Reading a minibinder's interface with acyl carrier protein

The surface our binder covers is mostly a helical stretch of a flowering plant's acyl carrier protein, where hydrophobic side chains lie among acidic ones, with a proline-rich segment nearby. The binder is an 86-residue minibinder that presents its second and third helices to this surface. Every structure and binding effect here comes from computation, not from measurement.

Target sequence: MQAARNAIRLLRSFPPPPPAALVWVPAGSRRVSSQASAAAVLLEKQEVTDRVLDLLRSCPFIDPSKVSPTANFKNDLQLDMLDNVQVMVAVEEEFAVEIPNSEADKISSAAHLIDYIAAHPQAK

Starting binder: SSPAFRAIARLLLALLRKILRGEVGEEEAVRRLQEIAAEYRREASGMSLDEIREAVRIMRGVQRIIASGDEAAAKRLIRRVERALQ

Folding the sequences together gives this model.
């Protein structure tokens, strides 16, 4: 009985952002980061860090004051399983990668995620 | 695919078709997507991790389509959902 009520309350944290956010497109945001150096195999770790932290701060179910390059998803950001899936899907879309479930299960912190993406040859 | 996933996928497919046909405006489409997301969280315990990830990908795709009005993206997402229901 109580579990069903808690699940309903969690779902209120999944609303889509207002459409006005669509016009918020800073140069370089949400697009391929490659430029004149087309041979870049890996993203710079600082760029990955900045983009991961911005993504985490944008999540309505994350307290932005708890976001850091080392934040633990469960312990510091208090993500439940459904929240974690939403974050990982958002990460896949941000960097244009697919993260297999076996790899996603190993990623428990922002530091781990940053290292995974920075080492990913197809991340953009 | 689980009955829980199919229930959510059918709701998303119906919404996508209404958006593509112009039968719902942006504000109503957002409201309907929020209702589907609420149902998704009730049904998620009956889904596999792969199905949960797919449902989240589809819902995020619908959100982008509502925001952009991109008809080609809507048609592509409809085909993806139809395949997931096979």
């Amino acid at each position: 009985m109580q579990a069903a009520r808690n699940a309903i309350r969690l779902l209120r944290s999944f609303p889509p952002p207002p459409p006005a956010a669509l016009v918020w497109v800073p140069a370089g945001s949400r697009r391929v980061s490659s430029q004149a150096s087309a041979a870049a195999v890996l993203l710079e770790k600082q760029e990955v860090t900045d983009r991961v932290l911005d993504l985490l701060r944008s999540c309505p179910f994350i307290d932005p004051s708890k976001v850091s390059p080392t934040a633990n998803f469960k312990n510091d950001l208090q993500l439940d399983m459904l929240d974690n899936v939403q974050v990982m899907v958002a990460v896949e879309e941000e960097f244009a990668v697919e993260i297999p479930n076996s790899e996603a299960d190993k990623i428990s912190s922002a530091a781990h995620l940053i290292d995974y993406i920075a080492a990913h040859p197809q991340a953009k | 695919s689980s009955p829980a996933f199919r229930a959510i996928a059918r709701l998303l497919l119906a919404l996508l078709r209404k958006i593509l046909r112009g039968e719902v405006g942006e504000e109503e489409a957002v409201r309907r997507l929020q209702e589907i997301a609420a149902e998704y969280r009730r049904e998620a315990s009956g889904m596999s991790l792969d199905e949960i990830r797919e449902a989240v990908r589809i819902m995020r795709g619908v959100q982008r389509i509502i925001a952009s009005g991109d008809e080609a993206a809507a048609k592509r997402l409809i085909r993806r959902v139809e395949r997931a229901l096979q």

Each step mutates the parent sequence, meaning the best binder so far, and is judged against it.

1. We begin with A37→T and R60→Q. Binder A37, in helix 2, touches target F14, while R60, in helix 3, lies against target V89 and A90 and forms a salt bridge with E93. Does this pair weaken or strengthen the association? It is predicted to weaken it, and the starting sequence stays. No reliable bound arrangement emerges. Losing the charge that pairs with E93 may matter, but we cannot separate the two mutations.

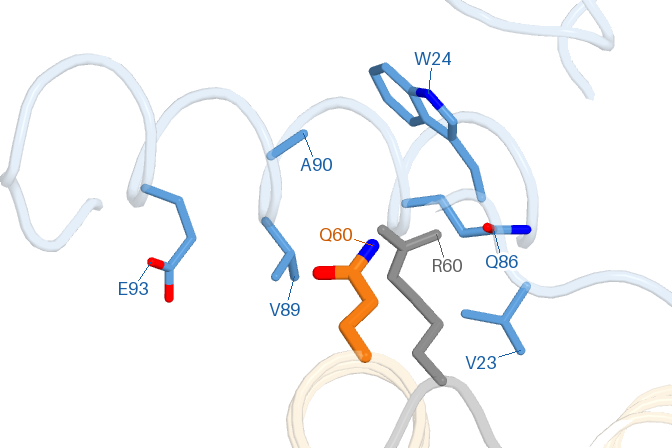
R60→Q near target V89, A90 and E93, with the old side chain gray, the new one orange and target residues blue. Only one of the repeated predictions is pictured each time, with dashes for its possible hydrogen bonds; the description keeps to bonds found in a majority of the models.

2. Binder A67 and S68, in helix 3, have no lasting contact with the target. Are A67→W and S68→H an upgrade? No, they are a sideways move in predicted binding, and we keep the parent sequence. The binder repositions and W67 meets target P18 and P19, while H68 finds no partner. An added contact need not bring a gain.

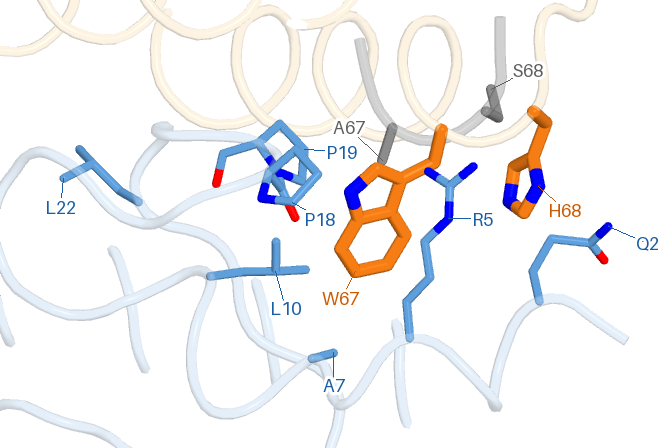
A67→W and S68→H, with target P18, P19 and L22 among the residues drawn.

3. Return to binder A37, the small side chain against target F14. Would A37→Y alone help or hurt? It helps, by prediction, and gives us a new parent sequence. In an adjusted pose, Y37 rests against target S13 and hydrogen-bonds to Q86, while binder Q34 picks up F14. Tyrosine probably supplies a reach and a polar tip that alanine lacks.

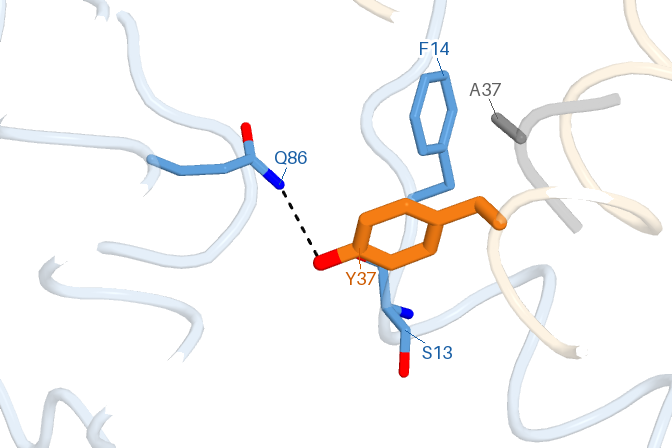
A37→Y with target S13, F14 and Q86.

4. In helix 2, binder Q34 now touches target F14, and Y40 just grazes L82. So if I introduce Q34→F and Y40→E, does binding go down? Yes, predicted binding drops sharply, and both are discarded. The binder moves, F34 meets target A7 and L10, and E40 has no steady partner. Binder R53 loses its links to target E92 and the I99 backbone, turning to D105. A new negative charge near an acidic surface could be responsible, though F34 may be too.

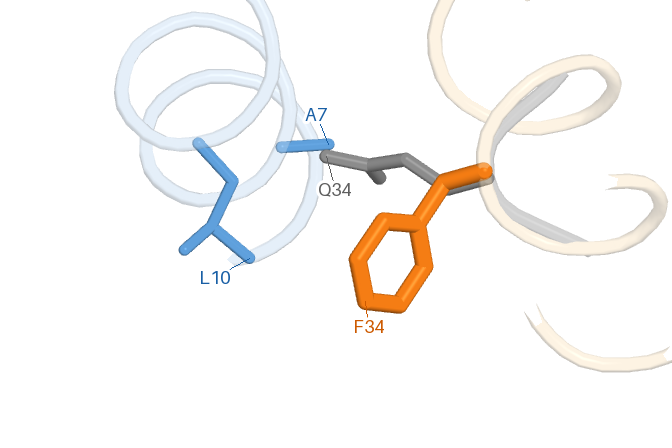
Q34→F with target A7 and L10, the old binder laid onto the new pose.

5. Binder I52, in helix 3, sits against target L82 and V85. Is the binder improved by I52→G? It appears not; predicted binding is far worse, so isoleucine stays. The complex no longer takes a dependable shape. Glycine removes the side chain covering this hydrophobic patch and tends to destabilize helices, and either could explain the loss.

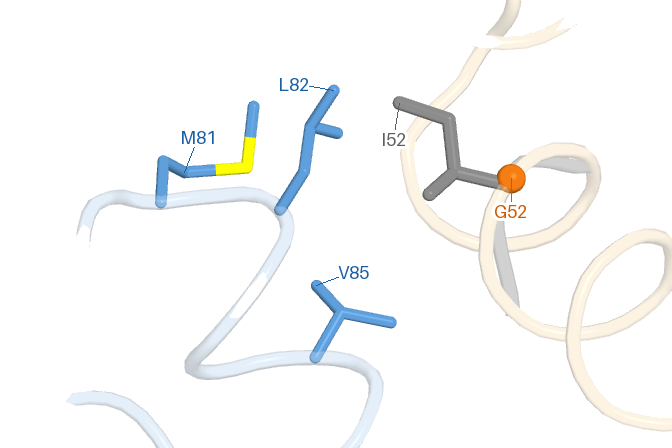
I52→G with target M81, L82 and V85, the variant laid onto the earlier design's pose.

6. Binder R60 currently touches target L22, V89 and A90 and pairs with E93. Does R60→M weaken or strengthen the association? It greatly weakens the modelled association and is set aside. Of those partners, M60 keeps only V89. Arginine seems to do double duty, laying its hydrocarbon stem on nonpolar residues while its charged end reaches the glutamate.

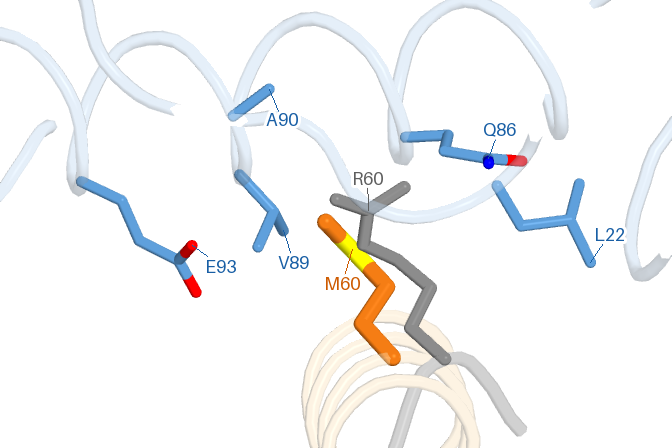
R60→M with target L22, V89, A90 and E93.

7. Binder Y37 contacts target S13 and hydrogen-bonds to Q86. Is Y37→I an upgrade? No, it is a large predicted downgrade, and tyrosine remains. The binder settles differently, with I37 against target L22 and V23, and binder R53 again lets go of E92 and the I99 backbone. Isoleucine's side chain cannot hydrogen-bond, which suggests that hydrophobic bulk alone is insufficient here.

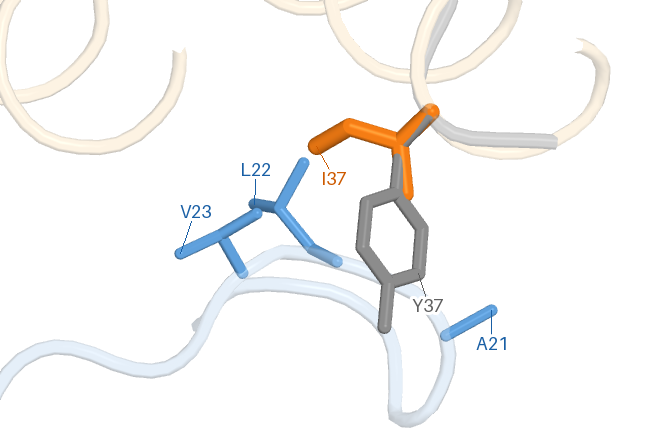
Y37→I with target A21, L22 and V23, the old binder laid onto the new pose.

8. Binder L49, early in helix 3, leans on target N101. Would L49→F help or hurt? The prediction is that it hurts, so the parent sequence stands. F49 keeps N101 and adds target M81 and V85, but the binder shifts and its Q34 leaves F14. The rigid ring may fit awkwardly; the contacts alone do not explain the decline.

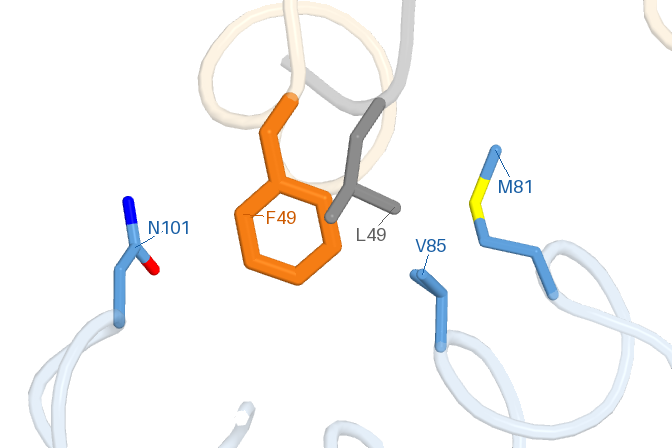
L49→F with target M81, V85 and N101.

9. Binder Y40 only brushes target L82, and L49 still rests on N101. If I introduce Y40→W and L49→M, does binding go down? No, predicted binding rises greatly, and both enter the parent sequence. With some repositioning, W40 lies against target L82 and Q86, and M49 against M81 and V85. A broader ring and a flexible chain plausibly cover this hydrophobic patch better, but neither can claim the credit alone.

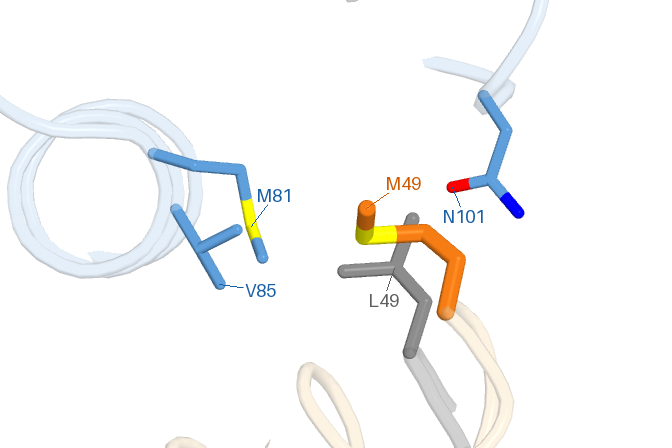
L49→M with target M81, V85 and N101.

10. Binder E35, in helix 2, has no regular partner, whereas V56, in helix 3, touches target Q86 and V89. Is the binder improved by E35→Y and V56→N? It appears not; computed binding worsens severely, and neither is kept. Y35 stays out of contact. N56 touches target V85, Q86 and V89, while binder M49 slips off V85 and M59 off F14. Placing a polar amide between valines is a likely cost, although this pair does not isolate it.

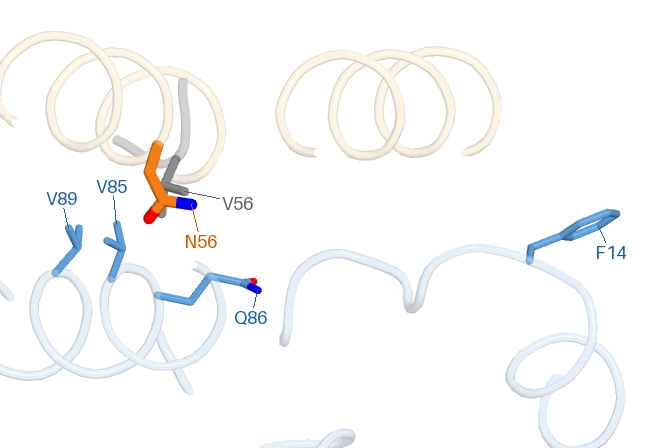
V56→N with target F14, V85, Q86 and V89.

11. Farther along helix 3, binder R64 forms a salt bridge with target E93. Does R64→L weaken or strengthen the association? It weakens it in the prediction, so arginine stays. L64 makes no lasting target contact, and the missing charge pair is the simplest explanation.

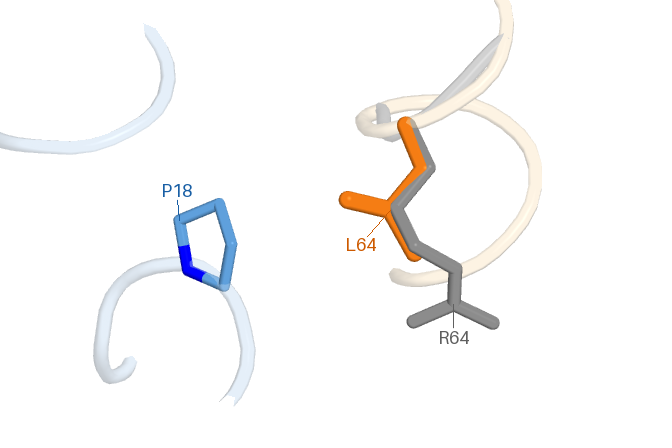
R64→L with target P18, the old binder laid onto the new pose.

12. Binder Y37 now touches target F14 and Q86, hydrogen-bonding to the latter, while Q63, in helix 3, skims F14, P15 and P16. Are Y37→R and Q63→G an upgrade? No, predicted binding is about level, and the parent sequence continues. In an altered pose, R37 lightly touches target residues including L22, W24 and Q86, and G63 grazes V23 and V25. Another long, polar-tipped side chain may be tolerable at 37, or the mutations may offset each other.

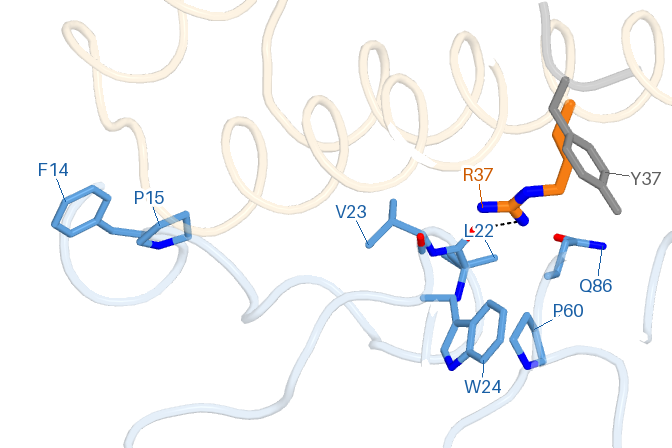
Y37→R with target residues including F14, L22, W24 and Q86.

13. Binder R41, in helix 2, forms salt bridges with target D80 and D83 and lies against L82. Would R41→I help or hurt? It is expected to hurt badly and is dropped. I41 ends up at target L11, and the displaced binder loses Y37's hold on Q86 and W40's on L82. The pairing with the aspartates probably keeps this helix in register.

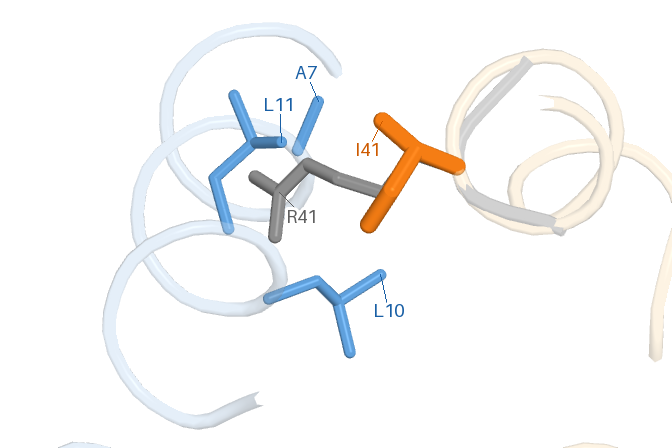
R41→I with target A7, L10 and L11, the old binder laid onto the new pose.

14. Binder R31 and E35, both in helix 2, make no consistent target contact. So if I introduce R31→K and E35→D, does binding go down? No, predicted binding holds steady, and the parent sequence is retained. Neither replacement engages the target and both preserve charge, so there seems little reason for a change.

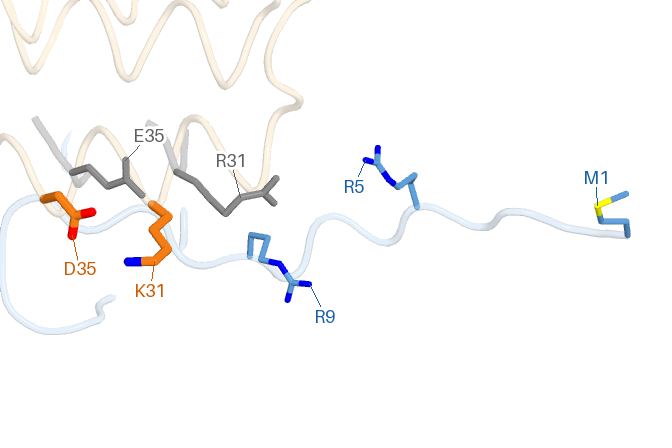
R31→K and E35→D with target M1, R5 and R9.

15. Binder A44, in helix 2, nestles against target L82. Is the binder improved by A44→M? It appears not; modelled binding falls steeply, and alanine stays. M44 only grazes target M81 and L82, and as the binder moves, its Y37 and W40 both lose Q86. There is probably too little room here for a long side chain.

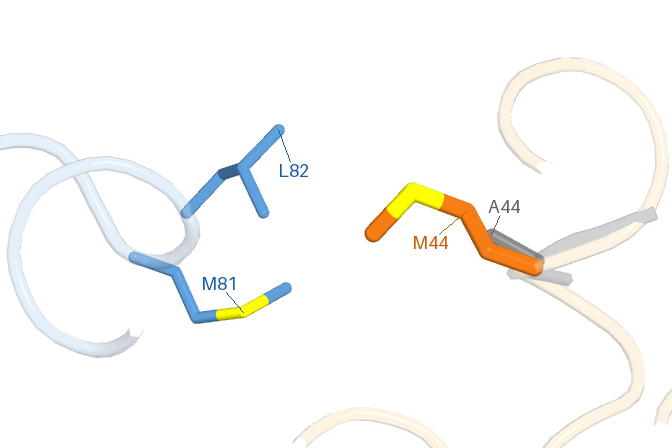
A44→M with target M81 and L82, the old binder laid onto the new pose.

16. Binder V30, in helix 2, has no stable contact, while I52 covers target L82 and V85. Do V30→A and I52→L weaken or strengthen the association? They are predicted to strengthen it, and both join the parent sequence. A30 remains uninvolved, L52 meets target M81 and L82, and binder R53 gains V89 as the pose adjusts. Leucine's different branching may suit the patch, though alanine could also contribute by favoring the helix.

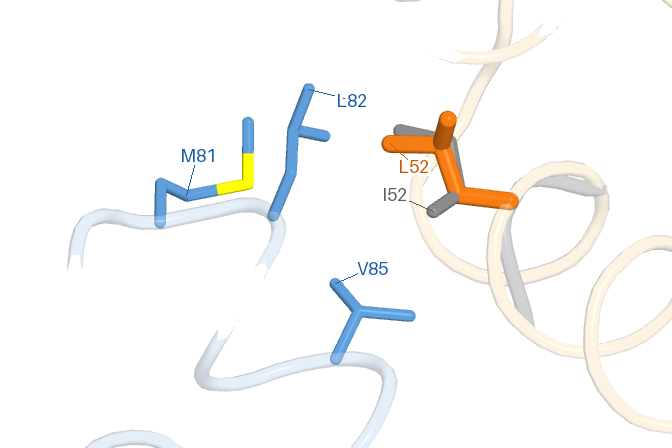
I52→L with target M81, L82 and V85, the old binder laid onto the new pose.

17. Binder W40 rests on target L82 and V85, and R41 touches L82 while pairing with D80 and D83. Are W40→R and R41→Q an upgrade? No, they are a major predicted downgrade, and neither is carried forward. Both new residues touch L82, but the salt bridges are gone and binder L52 leaves target M81. An arginine one position over apparently does not make up for losing both the ring and the original charge pairing.

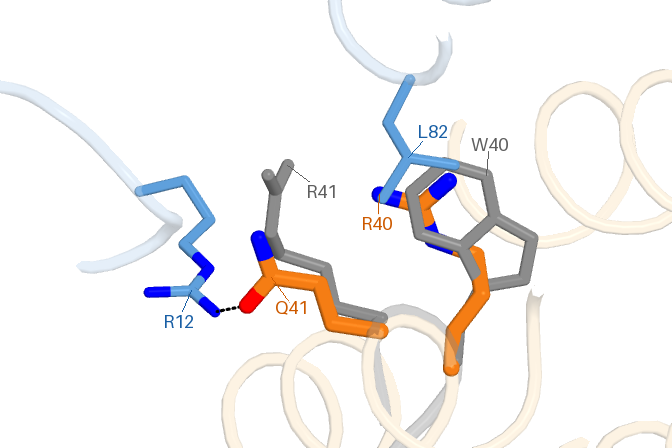
W40→R and R41→Q with target R12 and L82, the old binder laid onto the new pose.

The best design is therefore the one from step 16, carrying V30→A, A37→Y, Y40→W, L49→M and I52→L. Its predicted binding is far better than that of the starting binder, and its interface is modelled with confidence.

Final binder: SSPAFRAIARLLLALLRKILRGEVGEEEAARRLQEIYAEWRREASGMSMDELREAVRIMRGVQRIIASGDEAAAKRLIRRVERALQ

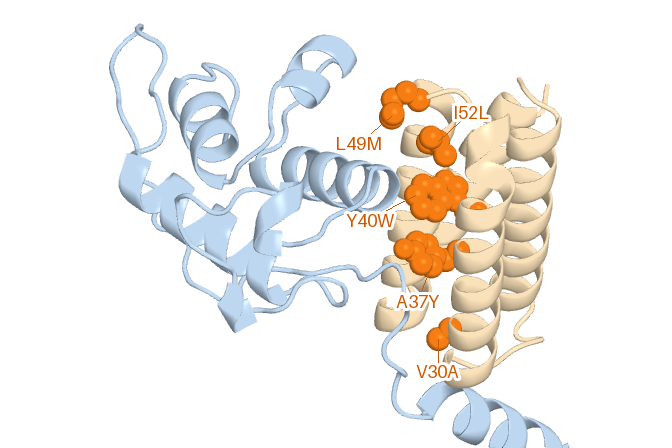
The final complex, with the target pale blue, the binder pale orange and side chains that differ from the start as orange spheres.

So what does this target want? The predictions favor well-fitted hydrophobic cover over target M81, L82, V85 and V89. The binder supplies it with a broad ring at 40, a small alanine at 44, methionine at 49, leucine at 52 and valine at 56, though the choices at 40, 49 and 52 arrived in pairs of mutations. At 37 they favor tyrosine, whose polar tip reaches target Q86.

Around that core, they favor positive charge: binder R41 against target D80 and D83, and R60 and R64 against E93. Binder R53 and R57 also pair with target E92, and D50 and R53 hydrogen-bond to N101, but these positions are never mutated here.

The predictions argue against replacing the arginines at 41, 60 or 64 with hydrophobic residues, and against isoleucine at 37, a long side chain at 44, phenylalanine at 49 or glycine at 52. Less certainly, they discourage charge at 40 and a polar side chain at 56.